# Fitting a two-helix binder onto MraZ

How does a small helical protein grip a surface that is greasy in the middle and polar at the edges? Greasy side chains must cover the oily ground, while charged and hydrogen-bonding ones must find partners around it. A misplaced charge or an ill-fitting side chain can cost more than it gives.

The target is the transcriptional regulator MraZ from an Oscillospiraceae bacterium, and the binder is a 65-residue minibinder. Everything said here about structure and binding comes from computer prediction, not from measurement, and whether any of these designs really binds is unknown.

Target sequence: MVATLLYGGYQHNIDKKGRLAIPSKLREQLGESFMICRGIYGKRCLCVYSTENWNNLVSAIGSLPNAKASVVKRFLYDGAFEVSFDSQGRILIPSTLREYANLDVEAHIIGMDTNLEIWNKELWDEENARYSPESVAEIVETLDF

Starting binder sequence: SEEDEEEEIEKLMKKIRNIQHLIGFVMQIMEENDAKDEERREIFLEILEDLEEIKKKLIEKLAEQ

The target's greasy ground is mainly helical: L57, A60, I61, V71, V72, F75 and L76, with L64 in a loop beside it. Around it lie the target's charged R38 and K68, its Y100, and a loop running through I40, Y41 and G42. In the starting model, the binder's helix 1 lays L22 and F25 over the greasy part and points E32 at R38 and Y100. Its helix 2 brings I47 and L51 to L64, and D50 to K68.

Each mutant below is made from the running best, which at first is the starting design.

## The middle of helix 1 and the L64 contact

Q: True or false: the swaps N18Q, F25L and L51Q, made together, give a weaker predicted binder of the target.

A: True, it is predicted to become weaker, so the running best stays as it is. On helix 1, N18 only grazes the target's N56, L57 and A60, while Q18 hydrogen-bonds to N56. L25 keeps F25's contacts with V72, F75 and L76 and adds I61. On helix 2, L51 packs against the target's L64, but Q51 just skims it. A polar amide beside a leucine is a plausible weakness, though three swaps at once leave the blame unassigned.

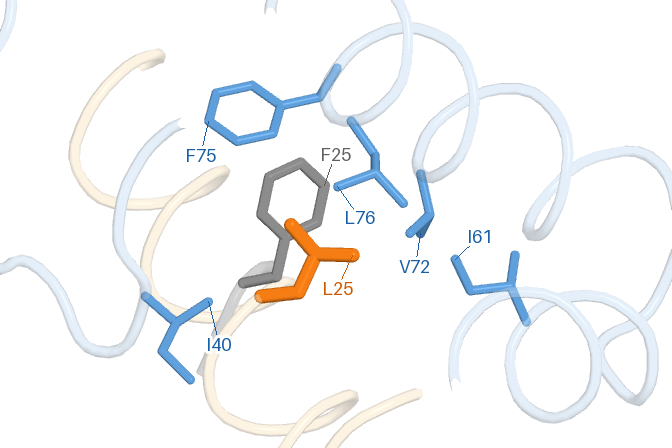
Close-up of F25L, with the old side chain in gray, the new one in orange and the target's I40, I61, V72, F75 and L76 in blue. Only one of the repeated predictions is pictured each time, with dashes for its possible hydrogen bonds; the text follows the consensus of the predictions, so the two can differ.

Q: Does the L51K variant still hold onto the target as well as before?

A: No, it is predicted to hold on far less well, and the swap is dropped. L51 rests on the target's L64 from helix 2. With K51 the model settles on no dependable pose, so there are no new contacts to read. Lysine's charge is probably unwelcome beside a greasy leucine.

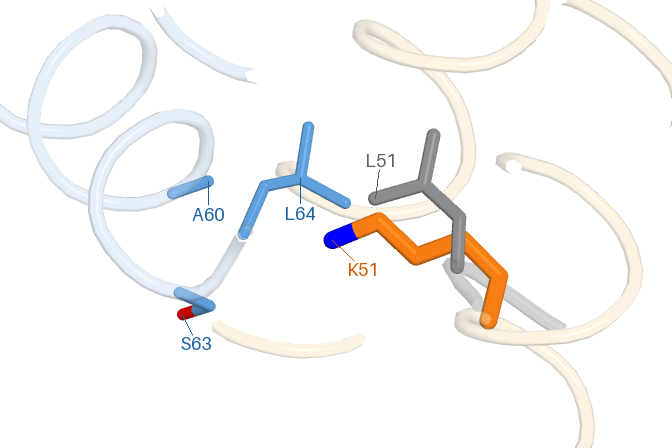
Close-up of L51K, the variant laid onto the earlier design's pose, with the target's A60, S63 and L64.

Q: What's the effect of L51I on predicted binding to the target?

A: Negative, and strongly so; L51 stays. Again the model gives no trustworthy placement, and L51's contact with the target's L64 has no reliable replacement. Isoleucine is as greasy as leucine and equal in size, so greasiness alone cannot be the requirement. The different branching may matter, but the contacts don't show why.

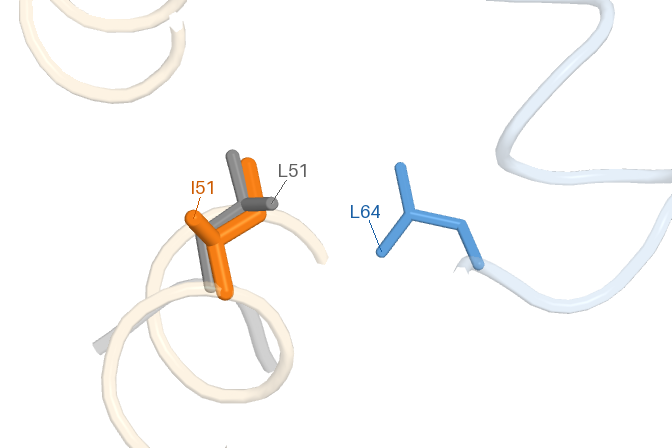
Close-up of L51I, with the target's L64.

Q: Evaluate M27Q, E46R and L51M together: better binder, worse binder, or equivalent?

A: A much worse binder, by prediction, and none of the three is kept. In the running best, M27 on helix 1 packs against the target's Y41, E46 on helix 2 lies loosely near K68, and L51 covers L64. The model can't place the mutant with confidence. R46 would bring a positive charge towards the positive K68, a likely source of repulsion, but the swaps can't be separated.

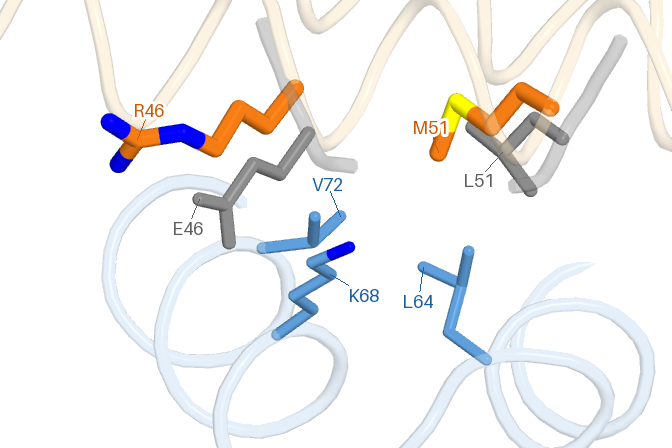
Close-up of L51M and E46R, with the target's L64, K68 and V72.

## The far end of helix 1, K68 and the Y41 loop

Q: I hope you don't mind my asking, but does N33Y reduce how well the binder is predicted to hold onto the target?

A: No, the predicted hold is essentially unaffected, and the running best keeps N33. This residue sits at the end of helix 1, where it merely brushes the target's F75; Y33 packs against it. Meanwhile, Q20 loses its backbone and side-chain hydrogen bonds to the target's Y41, and G24 loses its backbone-to-backbone bond with the same residue. The new aromatic contact may offset those losses.

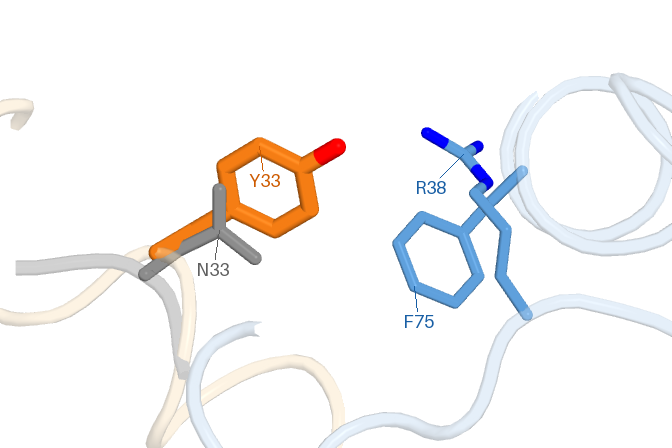
Close-up of N33Y, the old binder laid onto the new pose, with the target's R38 and F75.

Q: I would like to ask, if you don't mind, whether D50Y is bad news for the predicted binding of the binder.

A: Yes, it's bad news: the mutant is predicted to bind less well, and D50 remains. On helix 2, D50 forms a salt bridge with the target's K68. Y50 has no confidently modelled contacts, and tyrosine carries no negative charge to answer the lysine, which probably explains the drop.

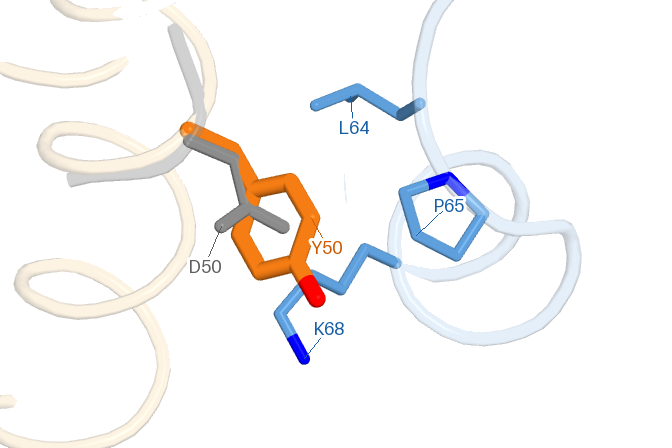
Close-up of D50Y, with the target's L64, P65 and K68.

Q: True or false: Q28V makes the design a weaker predicted binder of the target.

A: False, it is predicted to become a stronger binder, and V28 is carried forward. On helix 1, Q28 packs against the target's G42 and hydrogen-bonds to Y100. V28 gives up that bond but packs against I40, Y41 and G42, while the neighboring E32 now packs on Y100. The Y41 hydrogen bonds from Q20 and G24 disappear here too. A greasy side chain probably suits the ground near I40 better than a polar one.

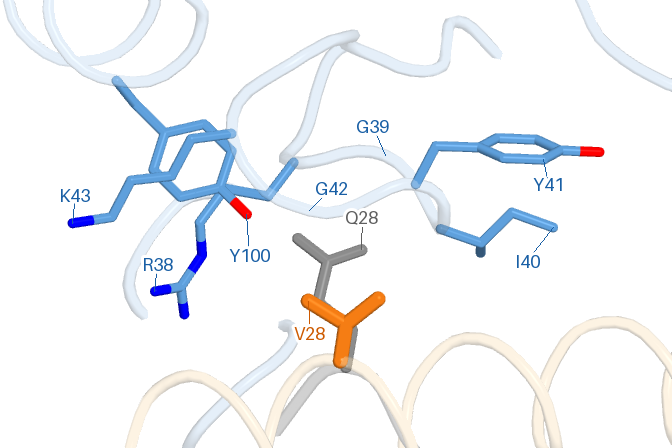
Close-up of Q28V, with the target's R38, G39, I40, Y41, G42, K43 and Y100.

## Helix 2 over L64 and K68

Q: Does the variant with I29L, E46V and I47V still hold onto the target as well as before?

A: No, the prediction is a far weaker hold, and all three swaps are dropped. I29 on helix 1 packs against the target's F75. On helix 2, E46 lies near K68, and I47 covers L64, K68, V71 and V72. The model offers no reliable pose for the mutant. V46 removes a negative charge near K68 and V47 is smaller than isoleucine; either could hurt, but the bundle hides which does.

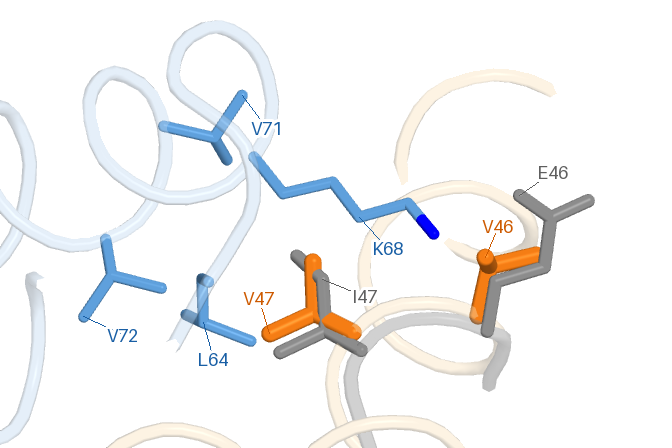
Close-up of I47V and E46V, with the target's L64, K68, V71 and V72.

## The first half of helix 1

Q: What's the effect of K14L on predicted binding to the target?

A: Positive, and L14 joins V28 in the running best. K14 lies early in helix 1 and has no lasting contact with the target. L14 comes only within light touch of the target's N56 and T114. Trading a charge for a greasy side chain may help here, but contacts this slight don't fully explain the predicted gain.

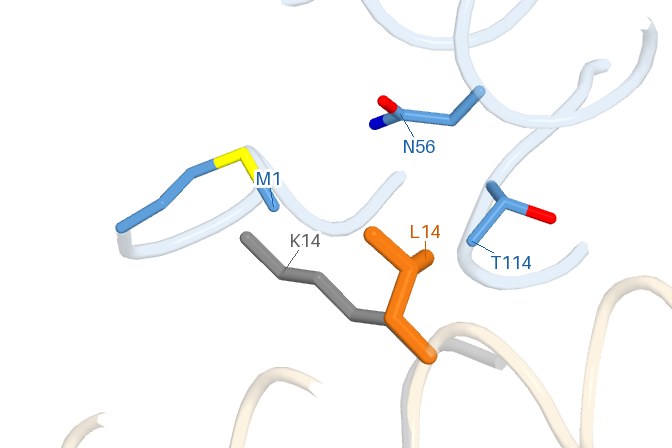
Close-up of K14L, with the target's M1, N56 and T114.

Q: Evaluate N18M, H21Q and F44L together: better binder, worse binder, or equivalent?

A: A better binder, by prediction, and all three swaps are carried forward. On helix 1, N18 packs only on the target's L57, whereas M18 reaches N53, N56, L57 and T114. H21 packs on I40, Y49 and L57 and hydrogen-bonds to Y49; Q21 keeps just the bond. On helix 2, F44 packs on V71 and F75, while L44 only grazes V71. Nearby, R17's side chain gains hydrogen bonds to the backbone of M112 and to T114. The longer, greasier M18 is a likely contributor, though the bundle can't prove it.

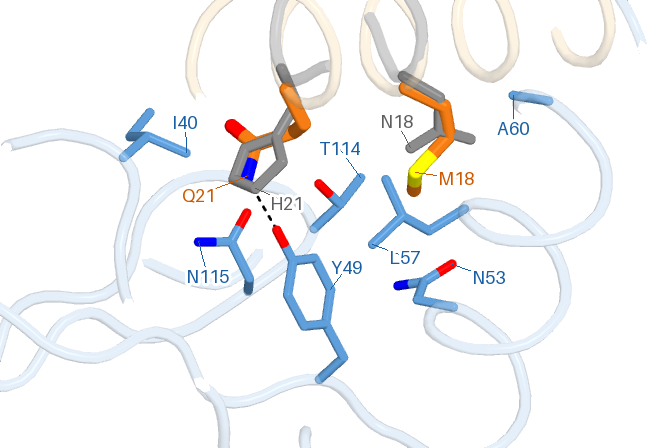
Close-up of H21Q and N18M, with the target's I40, Y49, N53, L57, A60, T114 and N115.

Q: I hope you don't mind one more such question, but does E10S reduce how well the binder is predicted to hold onto the target?

A: No, the predicted hold is about the same, and E10 stays. Neither E10 nor S10, early in helix 1, keeps a steady contact with the target. Losing a charge that has no partner there probably costs little.

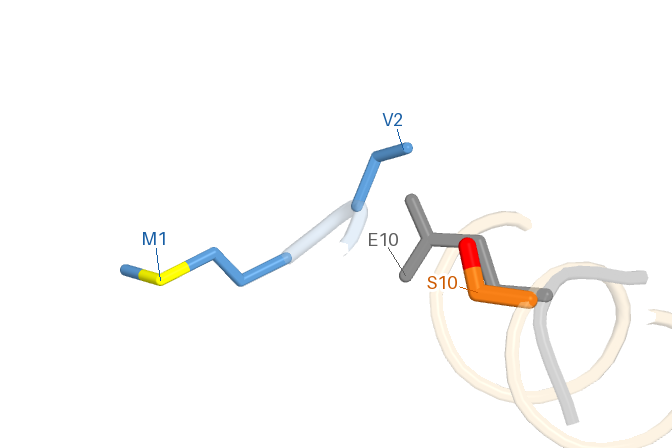
Close-up of E10S, with the target's M1 and V2.

## Back to L64 and the groove under F25

Q: I would like to ask, if you don't mind, whether L51F is bad news for the predicted binding of the binder.

A: No, it's neither good nor bad by prediction, and the running best keeps L51. F51 still packs against the target's L64, as L51 does. Around it, I47 gains V72 but loses L64, and R17 loses its hydrogen bond to T114. A large aromatic ring can apparently do leucine's job of covering L64.

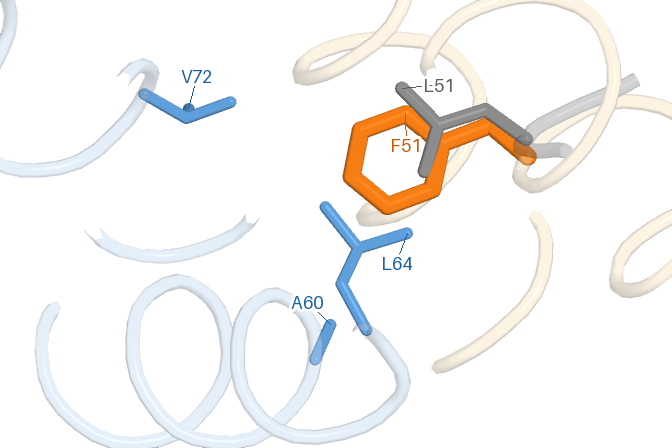
Close-up of L51F, with the target's A60, L64 and V72.

Q: True or false: F25G makes the design a weaker predicted binder of the target.

A: True, it is predicted to become weaker, and F25 stays. From the middle of helix 1, F25 packs on the target's G39, I40, Y49, F75 and L76. G25 only skirts I40 and F75. I19 does gain packing on A60, and Q21 a hydrogen bond to T114, but R17 loses its bonds to M112 and T114. Glycine has no side chain to fill the space a phenyl ring leaves, the likely cause.

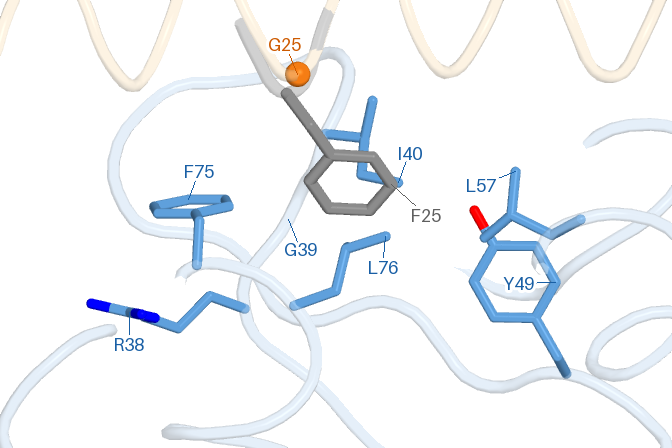
Close-up of F25G, with the target's R38, G39, I40, Y49, L57, F75 and L76.

Q: Does the variant with I29K, R40M and I59Q still hold onto the target as well as before?

A: No, it is predicted to hold on far less well, and nothing is carried forward. I29 on helix 1 packs on the target's F75. On helix 2, R40 skims V71 and I59 has no lasting contact. The mutant's pose is too uncertain to read. A charged K29 facing the greasy F75 is a natural suspect, but this bundle alone can't confirm it.

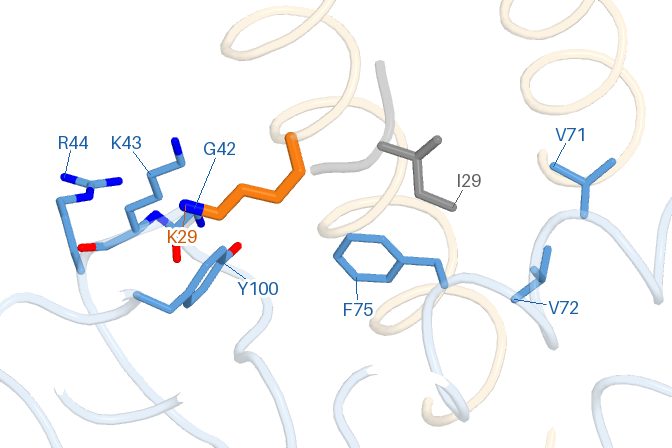
Close-up of I29K, the variant laid onto the earlier design's pose, with the target's G42, K43, R44, V71, V72, F75 and Y100.

## The outer positions and the helix 1 glycine

Q: What's the effect of E7A on predicted binding to the target?

A: Neutral, and E7 stays. Near the start of helix 1, neither E7 nor A7 has a steady contact with the target, so there is little for the swap to disturb.

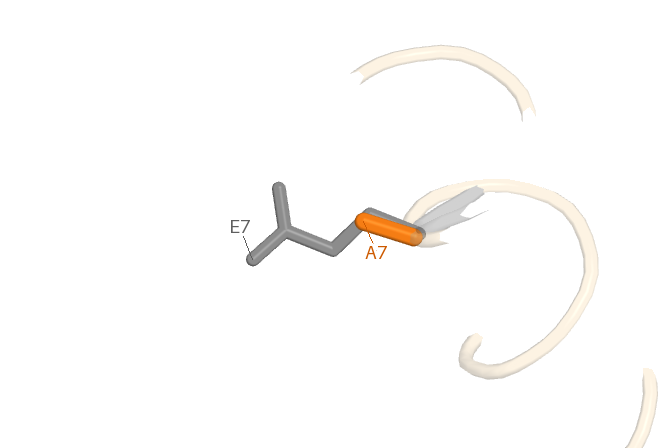
Close-up of E7A, where no target residue is close enough to be drawn.

Q: Evaluate G24I, E46G and L51I together: better binder, worse binder, or equivalent?

A: A much worse binder, by prediction, and the running best is unchanged. G24 on helix 1 lies lightly by the target's I40, while I24 packs on Y41. On helix 2, E46 has a salt bridge with K68 that G46 cannot make, and I51 still packs on L64. The whole pose shifts, and R17 loses its bonds to M112 and T114. The lost charge at 46 may contribute, but no single swap can be held responsible.

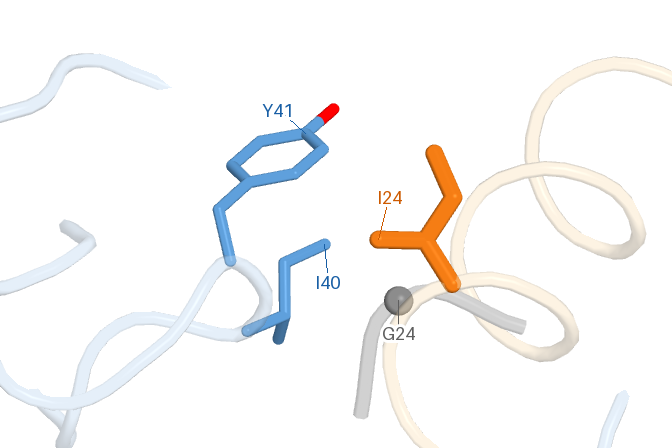
Close-up of G24I, with the target's I40 and Y41.

Q: I hope you don't mind my asking, but does R40M, now on its own, reduce how well the binder is predicted to hold onto the target?

A: No, the predicted hold is about the same, and R40 stays. Near the start of helix 2, R40 grazes the target's V71; M40 grazes V71 and F75. Q21 gains contacts with I40 and T114, while R17 lets go of T114 and F25 of G39. With such light contact either way, the side chain here probably matters little. R40M alone therefore doesn't account for the earlier collapse alongside I29K and I59Q.

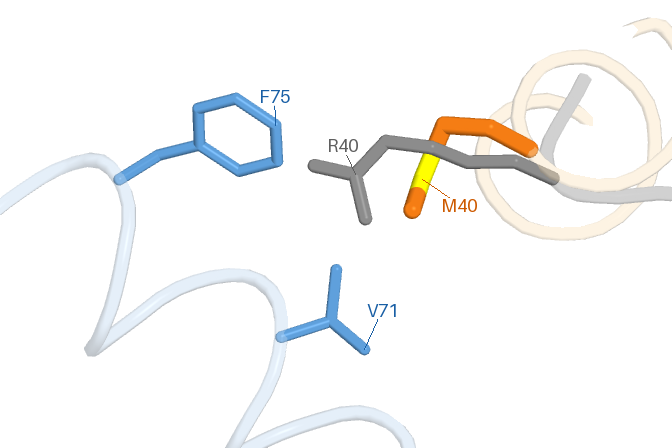
Close-up of R40M, with the target's V71 and F75.

Q: I would like to ask whether L22F, G24N and L51F together are bad news for the predicted binding of the binder.

A: Yes, very bad news by prediction, and none is kept. L22 on helix 1 packs on the target's L57, A60 and I61; F22 holds these and adds V72 and L76. N24 stays in light contact with I40 and also touches Y41, and F51 still covers L64. R17, however, loses its bonds to M112 and T114. Since L51F alone is neutral, suspicion falls on F22, N24 or the combination. The contacts don't explain so large a drop.

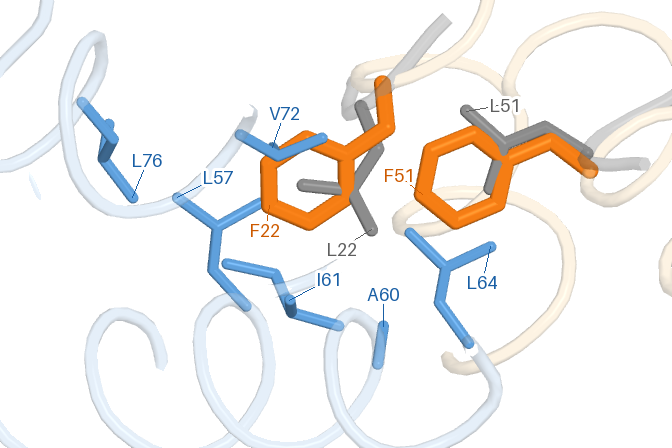
Close-up of L22F and L51F, with the target's L57, A60, I61, L64, V72 and L76.

Q: True or false: K57Q makes the design a weaker predicted binder of the target.

A: False; its predicted binding barely shifts, and K57 stays. On helix 2, neither K57 nor Q57 has a steady contact with the target. R17 loses its hydrogen bonds to M112 and T114 in this model, yet the prediction hardly moves, so those bonds are probably not decisive.

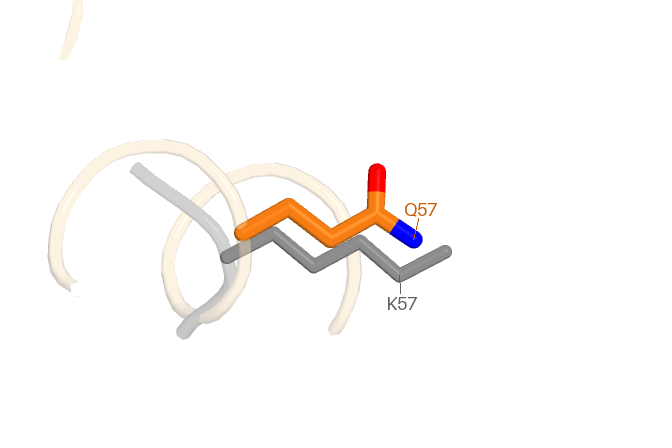
Close-up of K57Q, where no target residue is close enough to be drawn.

## The whole interface

The overall best design is the running best after the last mutant. It carries K14L, N18M, H21Q, Q28V and F44L, and is predicted to bind far more strongly than the start.

Final binder sequence: SEEDEEEEIEKLMLKIRMIQQLIGFVMVIMEENDAKDEERREILLEILEDLEEIKKKLIEKLAEQ

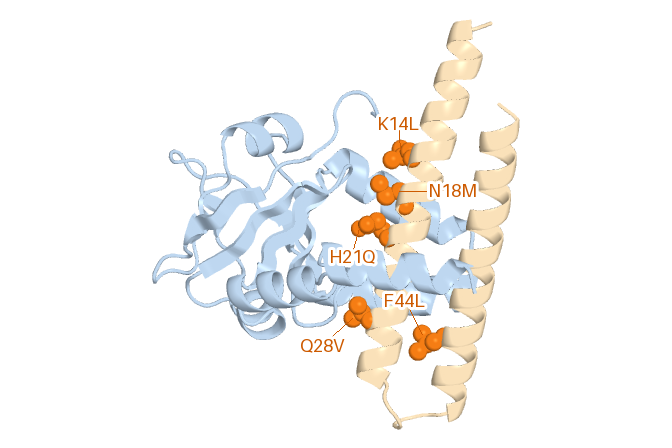
The whole final complex, with the target in pale blue, the binder in pale orange and the side chains that differ from the start as orange spheres.

## What this target wants from a binder

The predictions favor a greasy helix 1 face. F25 fills the groove by the target's I40, F75 and L76, and glycine there costs binding. A valine at 28 beats glutamine beside I40 and G42. Leucine at 14 helps, and methionine at 18 probably does, though it arrives with two other swaps.

On helix 2, the target's K68 calls for negative charge. D50 supplies it, and replacing it with tyrosine hurts. E46 probably helps as well, but it is only ever changed in bundles. Next to L64, position 51 favors leucine and tolerates phenylalanine alone. Lysine and isoleucine are best avoided there, even though the isoleucine result lacks a clear explanation.

Caution also suits L22, G24, I29 and I47, whose swaps appear only in failing bundles. Positions 7, 10, 33, 40 and 57 look tolerant of the single swaps tried, which makes them poor places to seek large gains with similar changes. Finally, more contacts don't guarantee a better prediction: what counts is a side chain that suits its neighbors without upsetting the rest of the pose.